Substitutions in a nanobody designed against the protease Prp

The target is the ribosomal processing cysteine protease Prp from Thermotogales.

Target sequence: MIKVTFHKMGDKYIGFDVEGHADFEDGVDRVCTAVSVLTTHTVKSITEKFKNMGSYEKRKGFLIFRVKEIDDERSNDFIGALFDSLKDLENRFPSSIHVEVMDDGT

Starting nanobody, numbered sequentially along the chain: DVQLQASGGGSVQAGGSLRLSCVASQNIDDFYLLGWYRQVPGSQRERVALIFGKIIEYAGSVEGRFTISRDNAKNSIYLQMNNLKPEDSAVYYCRARGRGNYWGQGTQVTVSS

Predicted starting complex, target first:
């Protein structure tokens, strides 16, 4: 099972964590592949196009990404779009992916 | 490793003012969240005032009375507390969150009737 945790402050996205990639071989599971491609696309857009990297760690079965500026509308929109896509994936494959939200302000 | 040193607590009568300070051991621009929280014994720690990006947010119970601010040159964040009430009595903790999540040691605020 892949677990994705979205971190927020109010209605602003700060970033996300992905866990459980190590449970599958790269490219073997359609859900794992979809999560990997969508998260990589999102991180690359924010870091390279918007220059808004706070921290980024990626290793087998584990990814943590945080923005530098949480009030950047483009970054917020991109993370929000990622959230929507992964919720759709969760609805289709509820035994393969779990998506949750954490309020970092608490 | 980041260290946060909170100070400025004390005892004051209701209606009084206090200013809390928190000094970080590194540049506070490295953190996406800076803030003050408080805790009464037996209760969960609660949000008081936060800076995240360009946005400042206050708990409803302190809005209009408390002001959070920062001084990047001194690696410090502050909480100006005006018109203090007995229900503001708590241990106040500063927080900085970025790559890691760091808390100050706390400073006691006691407001007597």
């Amino acid at each position: 099972m892949i677990k994705v945790t979205f971190h927020k402050m109010g209605d602003k996205y700060i970033g996300f964590d992905v866990e459980g990639h190590a449970d599958f071989e790269d490219g073997v599971d359609r859900v794992c592949t979809a999560v990997s491609v969508l998260t990589t696309h999102t991180v690359k857009s924010i870091t390279e196009k918007f220059k808004n990297m706070g921290s980024y760690e990626k290793r087998k079965g584990f990814l943590i990404f945080r923005v530098k500026e949480i009030d950047d509308e483009r970054s917020n929109d991109f993370i929000g779009a990622l959230f929507d896509s992964l919720k759709d994936l969760e609805n289709r494959f509820p035994s393969s992916i779990h998506v949750e939200v954490m309020d970092d302000g608490t | 490793d980041v260290q946060l040193q909170a100070s400025g607590g004390g005892s004051v009568q209701a209606g009084g003012s206090l200013r809390l300070s928190c000094v970080a051991s590194q540049n506070i621009d490295d953190f996406y969240l800076l803030g003050w929280y408080r805790q009464v014994p037996g209760s969960q720690r609660e949000r008081v005032a936060l800076i995240f990006g360009k946005i400042i947010e206050y708990a409803g119970s302190v809005e209009g009375r408390f002001t959070i601010s920062r001084d990047n040159a001194k690696n410090s964040i502050y909480l100006q507390m005006n018109n203090l009430k007995p229900e503001d009595s708590a241990v106040y903790y500063c927080r900085a969150r970025g790559r890691g999540n760091y808390w100050g040691q706390g400073t006691q605020v006691t407001v007597s009737s």

The structures and effects described here come from computational prediction, and binding has not been measured.

Round 1 tests F52I in CDR2 of the starting binder, the initial reference, and the substitution is predicted to reduce binding. Binder Phe52 rests against target Met9 and Ile70. Isoleucine is also hydrophobic, but the variant cannot be placed reliably on the target. The smaller side chain may suit this patch less well with the loop as it stands.

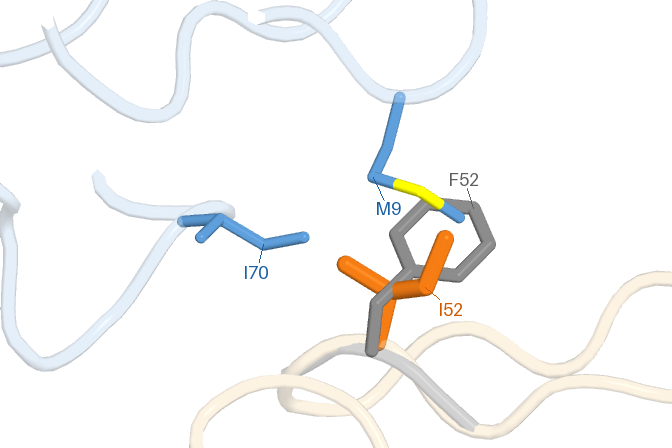
F52I on the reference pose near target Met9 and Ile70, with the old side chain gray, the new one orange and target residues blue. In every panel, a dashed line is a polar contact in that particular model; the text goes by what most predictions agree on, which may be fewer bonds.

Following R95I in CDR3, in round 2, the binder is expected to hold the target less tightly. Binder Arg95 donates a hydrogen bond to the backbone of target Asp104, in the C-terminal tail. An isoleucine side chain has no donor, which may explain why the variant's pose is uncertain.

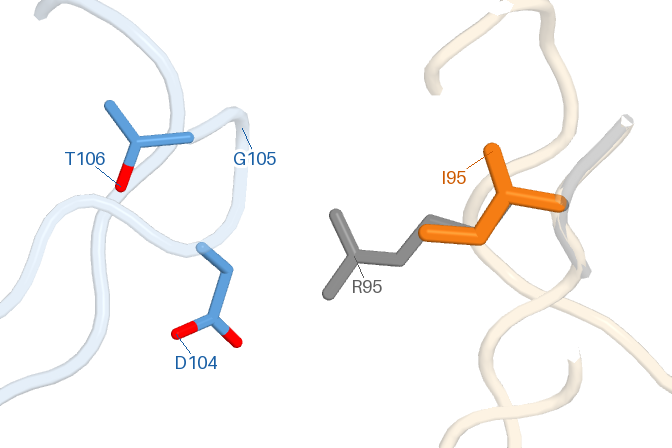
R95I on the reference pose, with target Asp104, Gly105 and Thr106.

With F52I+G53N in CDR2, in round 3, the interaction is predicted to be disfavoured. Binder Gly53 only grazes target Ile70 and Asp71, while Phe52 provides the packing on Met9 and Ile70. No dependable pose emerges. Because F52I alone is also unfavourable, the result shows only that Asn53 does not rescue it here.

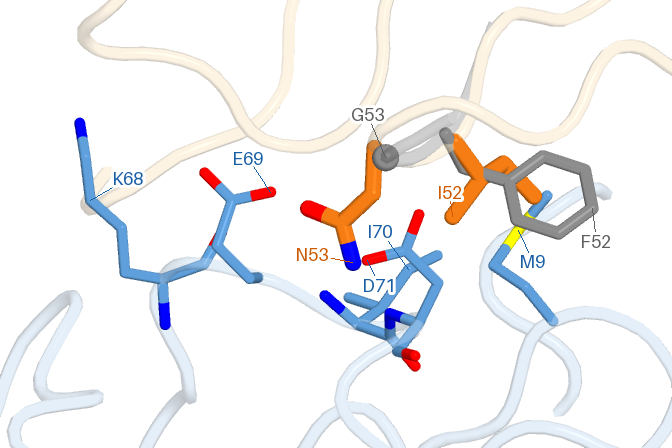
F52I+G53N on the reference pose, with target Met9 and Lys68 through Asp71.

Round 4 compares Y32L, in CDR1, with the reference: the variant is predicted to bind more weakly. Binder Tyr32 lies against target Ile14 and Arg66 and hydrogen-bonds to Asp104. Leucine offers neither the flat ring nor the hydroxyl, and the loss of either could account for the unresolved pose.

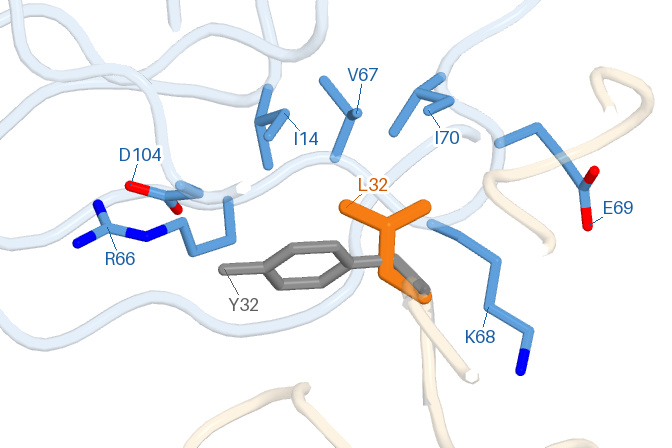
Y32L on the reference pose, with target residues including Ile14, Arg66 and Asp104.

In round 5, F52L is predicted to reduce binding. Leucine replaces the binder ring that contacts target Met9 and Ile70, and the placement again becomes unreliable. Hydrophobic character alone thus seems insufficient at this position, at least with the starting CDR2 around it.

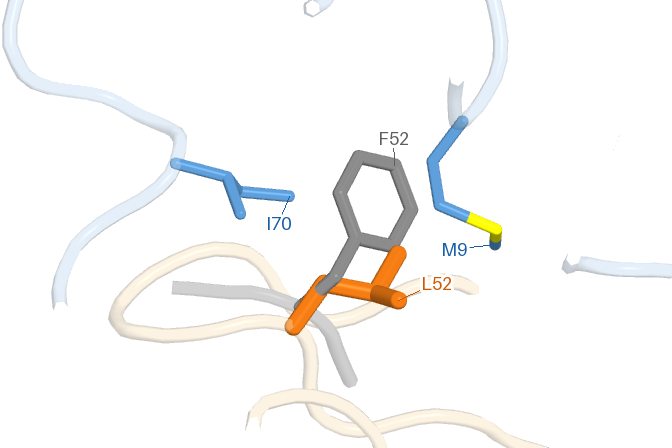
F52L, with target Met9 and Ile70.

Following R95L in round 6, the modelled binder binds less tightly and has no well-defined pose. Like isoleucine, leucine cannot replace the hydrogen bond from binder Arg95 to the backbone of target Asp104. The agreement points to a need for polarity or reach.

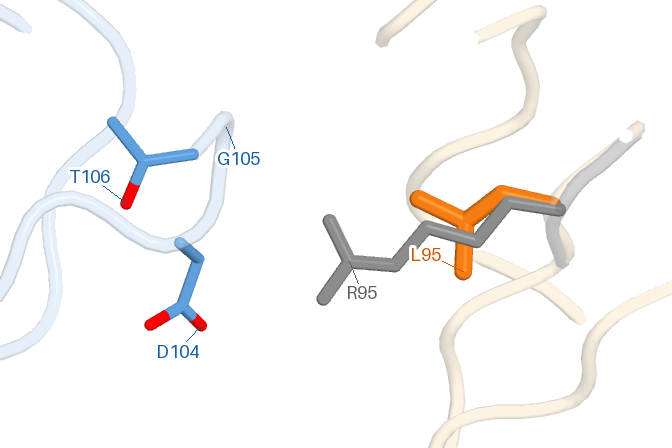
R95L on the reference pose, with target Asp104, Gly105 and Thr106.

With G53N+I55T in CDR2, in round 7, the interaction is predicted to be favoured, and this variant becomes the reference. Where binder Gly53 made little contact, Asn53 hydrogen-bonds to the backbone of target Val67 and Lys68. Binder Thr55 gives up the packing of Ile55 on target Lys12 and Asp71 and only brushes Ile70. The pose shifts, bringing binder Leu33 against target Asp104, binder Phe52 against target Ile14, and binder Lys54 near the similarly charged target Lys68. The new hydrogen bonds are a plausible source of the gain, but the two substitutions cannot be credited separately.

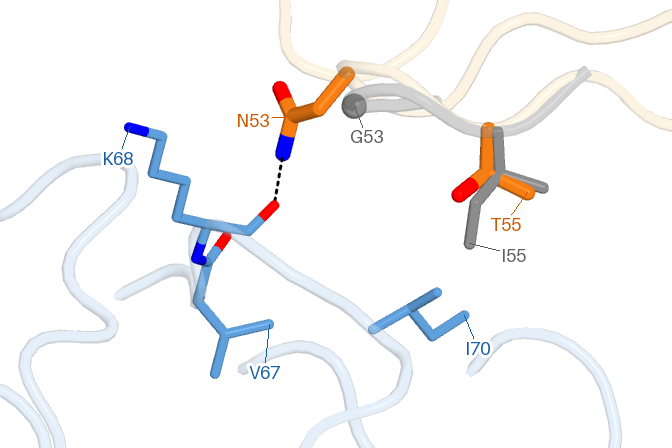
G53N+I55T, with the previous binder laid onto the new pose beside target Val67, Lys68 and Ile70.

Round 8 sets Y32I+R97I, in CDR1 and CDR3, against this reference: the variant is predicted to bind far more weakly. Binder Tyr32 now hydrogen-bonds to target Arg66 and Asp104, and binder Arg97 packs against Asp104 and forms a salt bridge with it. Isoleucine supports none of these polar interactions, and the pose is indeterminate. The round does not show which substitution costs more.

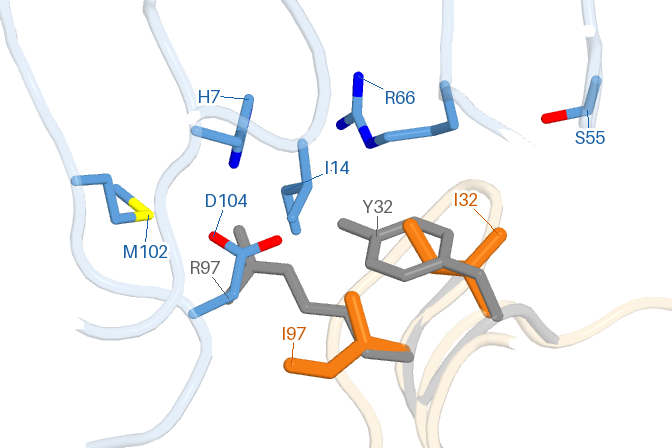
Y32I+R97I on the reference pose, with target residues including Ile14, Arg66 and Asp104.

In round 9, N53L is predicted to reduce binding sharply. Leucine is close to asparagine in size but lacks the amide with which binder Asn53 can bond to the backbone of target Val67 and Lys68. The complex becomes uncertain, suggesting that this exposed backbone needs a polar partner more than added bulk.

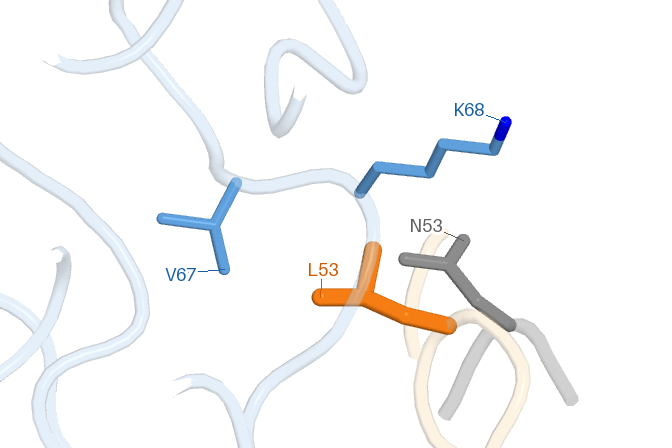
N53L, with target Val67 and Lys68.

Following R95W in round 10, the binder is expected to bind much less tightly, and no trustworthy pose results. Tryptophan has a hydrogen-bond donor, but it is fixed in a bulky ring. It probably cannot reach the backbone of target Asp104 as the flexible binder Arg95 does.

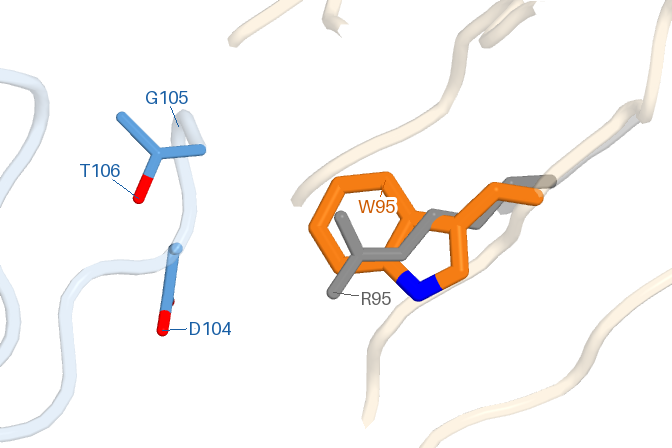
R95W, with target Asp104, Gly105 and Thr106.

With R99K in CDR3, in round 11, the computed interaction is disfavoured. Binder Arg99 forms a salt bridge with target Glu57. Lysine keeps the charge, yet the variant's placement is doubtful. The longer reach and multiple donors of arginine may matter here.

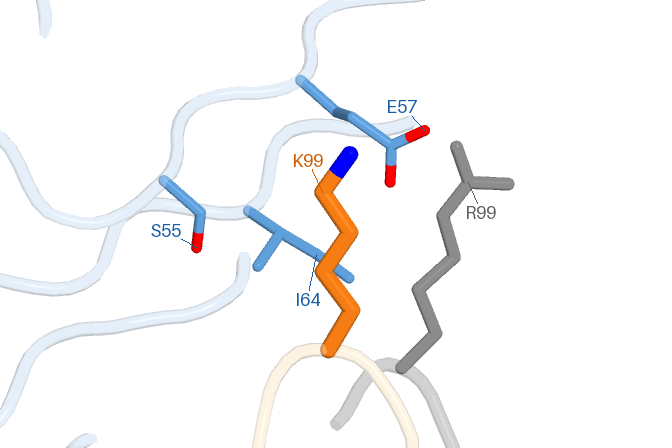
R99K, with target Ser55, Glu57 and Ile64.

Round 12 compares K54D, in CDR2, with the reference: the variant is predicted to bind more tightly and is carried forward. Binder Lys54 sits close to target Lys68, so two positive charges face each other. Asp54 forms a salt bridge with that lysine instead. Relief of the repulsion is a likely explanation, although this round cannot separate it from the new attraction.

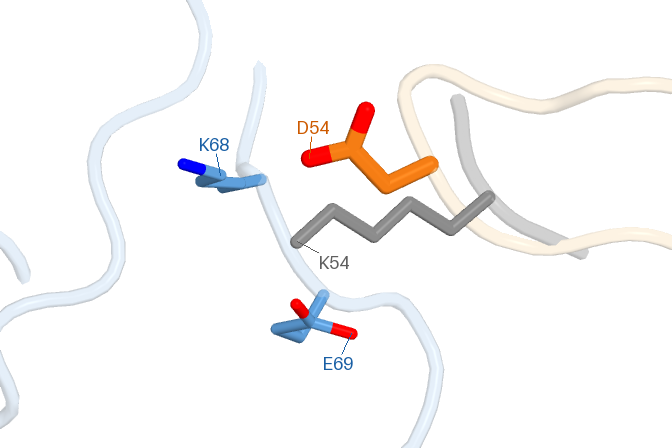
K54D, with target Lys68 and Glu69.

In round 13, F52P is predicted to reduce binding greatly. Binder Phe52 now contacts target Met9, Ile14, Val67 and Ile70. Proline covers little of this hydrophobic patch and constrains the backbone next to binder Asn53. Either effect could leave the variant without a credible pose.

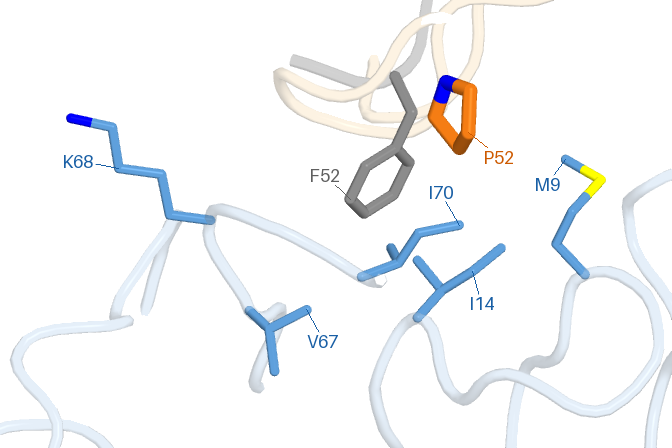
F52P, with target Met9, Ile14, Val67, Lys68 and Ile70.

Following F52I in round 14, the binder is predicted to bind much more tightly, and the variant becomes the reference. Binder Ile52 keeps the packing on target Met9, Ile14 and Ile70 but loses Val67. Binder Arg47 and Leu50 come to rest on Met9 as Leu33 leaves it, and binder Asp54 gains a backbone-to-backbone hydrogen bond with target Lys68. The hydrogen bonds from binder Tyr32 to target Arg66 and from binder Asn53 to the Lys68 backbone disappear. The same substitution is unfavourable in rounds 1 and 3, so its effect depends on its neighbours. With positions 53 to 55 remodelled, the smaller side chain may let CDR2 settle more closely on the target.

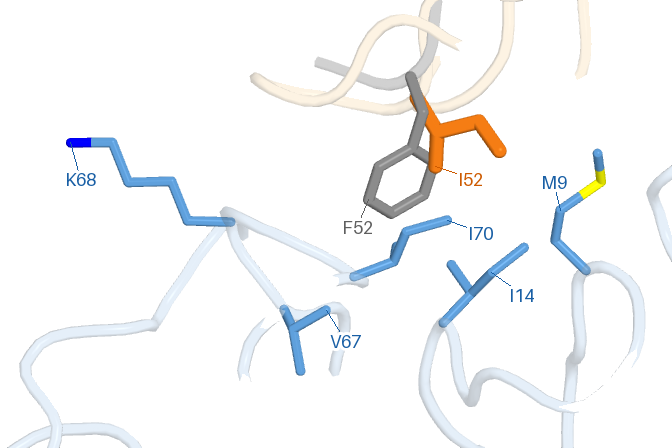
F52I, with target Met9, Ile14, Val67, Lys68 and Ile70.

With Y32M in round 15, the interaction is predicted to be strongly disfavoured. Binder Tyr32 packs against target Ile14, Arg66 and Asp104 and still hydrogen-bonds to Asp104. Methionine, like leucine and isoleucine, yields no reliable pose. All three lack the ring and the hydroxyl, so the importance of each feature remains open.

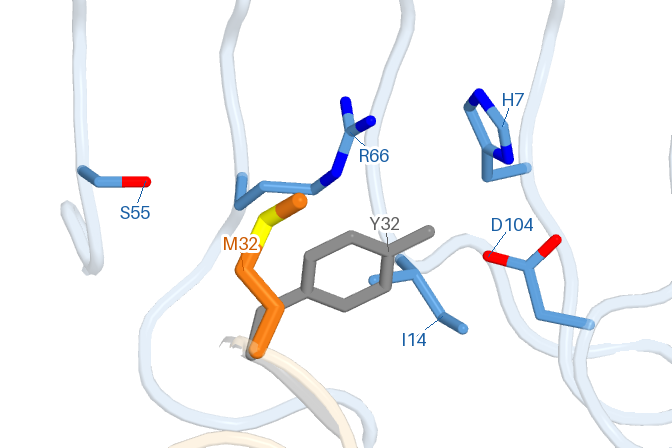
Y32M on the reference pose, with target residues including Ile14, Arg66 and Asp104.

Round 16 compares D54N with the reference: the two are predicted to bind about equally, and Asp54 is retained. Binder Asn54 preserves the backbone hydrogen bond with target Lys68 and the packing on Lys68 and Glu69. It loses both the salt bridge to Lys68 and the repulsion from Glu69, which may cancel out. This suggests that avoiding a positive charge here matters more than supplying a negative one.

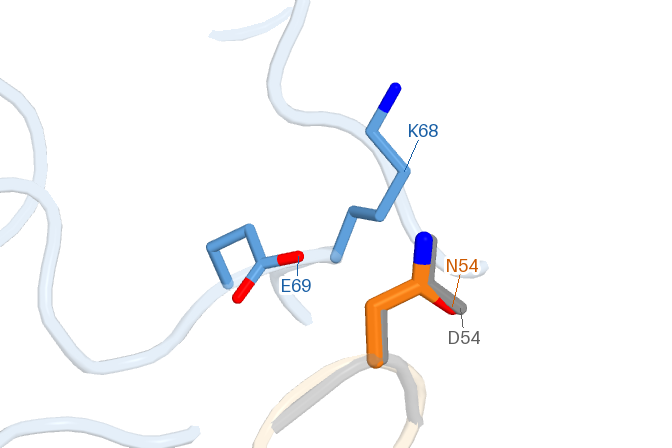
D54N, with target Lys68 and Glu69.

In round 17, R97L is predicted to reduce binding sharply. Leucine cannot reproduce the salt bridge from binder Arg97 to target Asp104, and the pose is no longer well determined. Together with round 15, this shows that a hydrophobic replacement at either position changed in round 8 can cause a large predicted loss on its own.

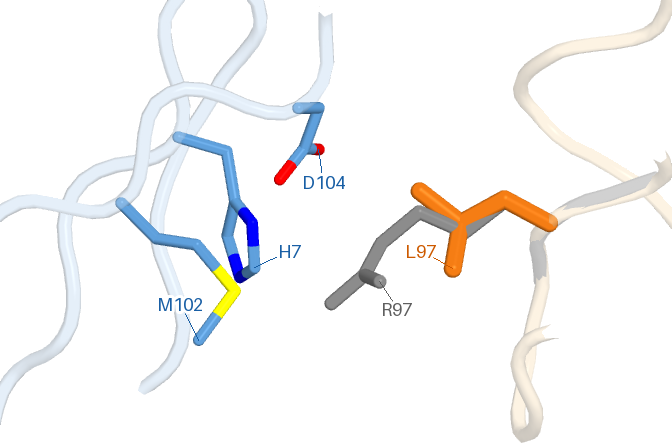
R97L on the reference pose, with target His7, Met102 and Asp104.

The best design overall is that of round 14, carrying F52I+G53N+K54D+I55T. It is predicted to bind far better than the starting nanobody, with a confidently modelled interface.

Final sequence: DVQLQASGGGSVQAGGSLRLSCVASQNIDDFYLLGWYRQVPGSQRERVALIINDTIEYAGSVEGRFTISRDNAKNSIYLQMNNLKPEDSAVYYCRARGRGNYWGQGTQVTVSS

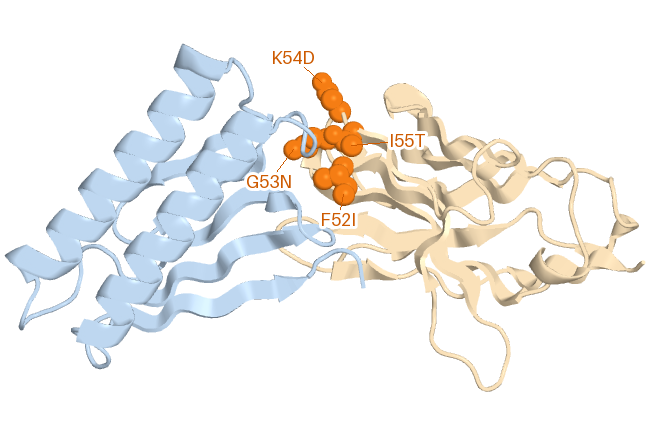
The final complex, with the target pale blue, the binder pale orange and the side chains that differ from the start as orange spheres.

Against this target, the predictions favour a polar grip on the C-terminal tail. Binder Tyr32, Arg95 and Arg97 converge on target Asp104, while framework Tyr37, which is not varied, bonds to the backbone of Gly105. They also favour arginine over lysine at binder position 99, opposite target Glu57.

In CDR2, the predictions favour a hydrophobic side chain at position 52 against target Met9, Ile14 and Ile70: phenylalanine in the starting loop, isoleucine in the remodelled one. Compact polar residues suit the stretch facing target Val67 to Ile70. These are asparagine at 53, aspartate or asparagine at 54, and threonine at 55, which finally hydrogen-bonds to target Glu69 and the Ile70 backbone but is never tested alone. The predictions argue against hydrophobic replacements for binder Tyr32, Asn53, Arg95 and Arg97, against proline at 52, and against a positive charge at 54 beside target Lys68.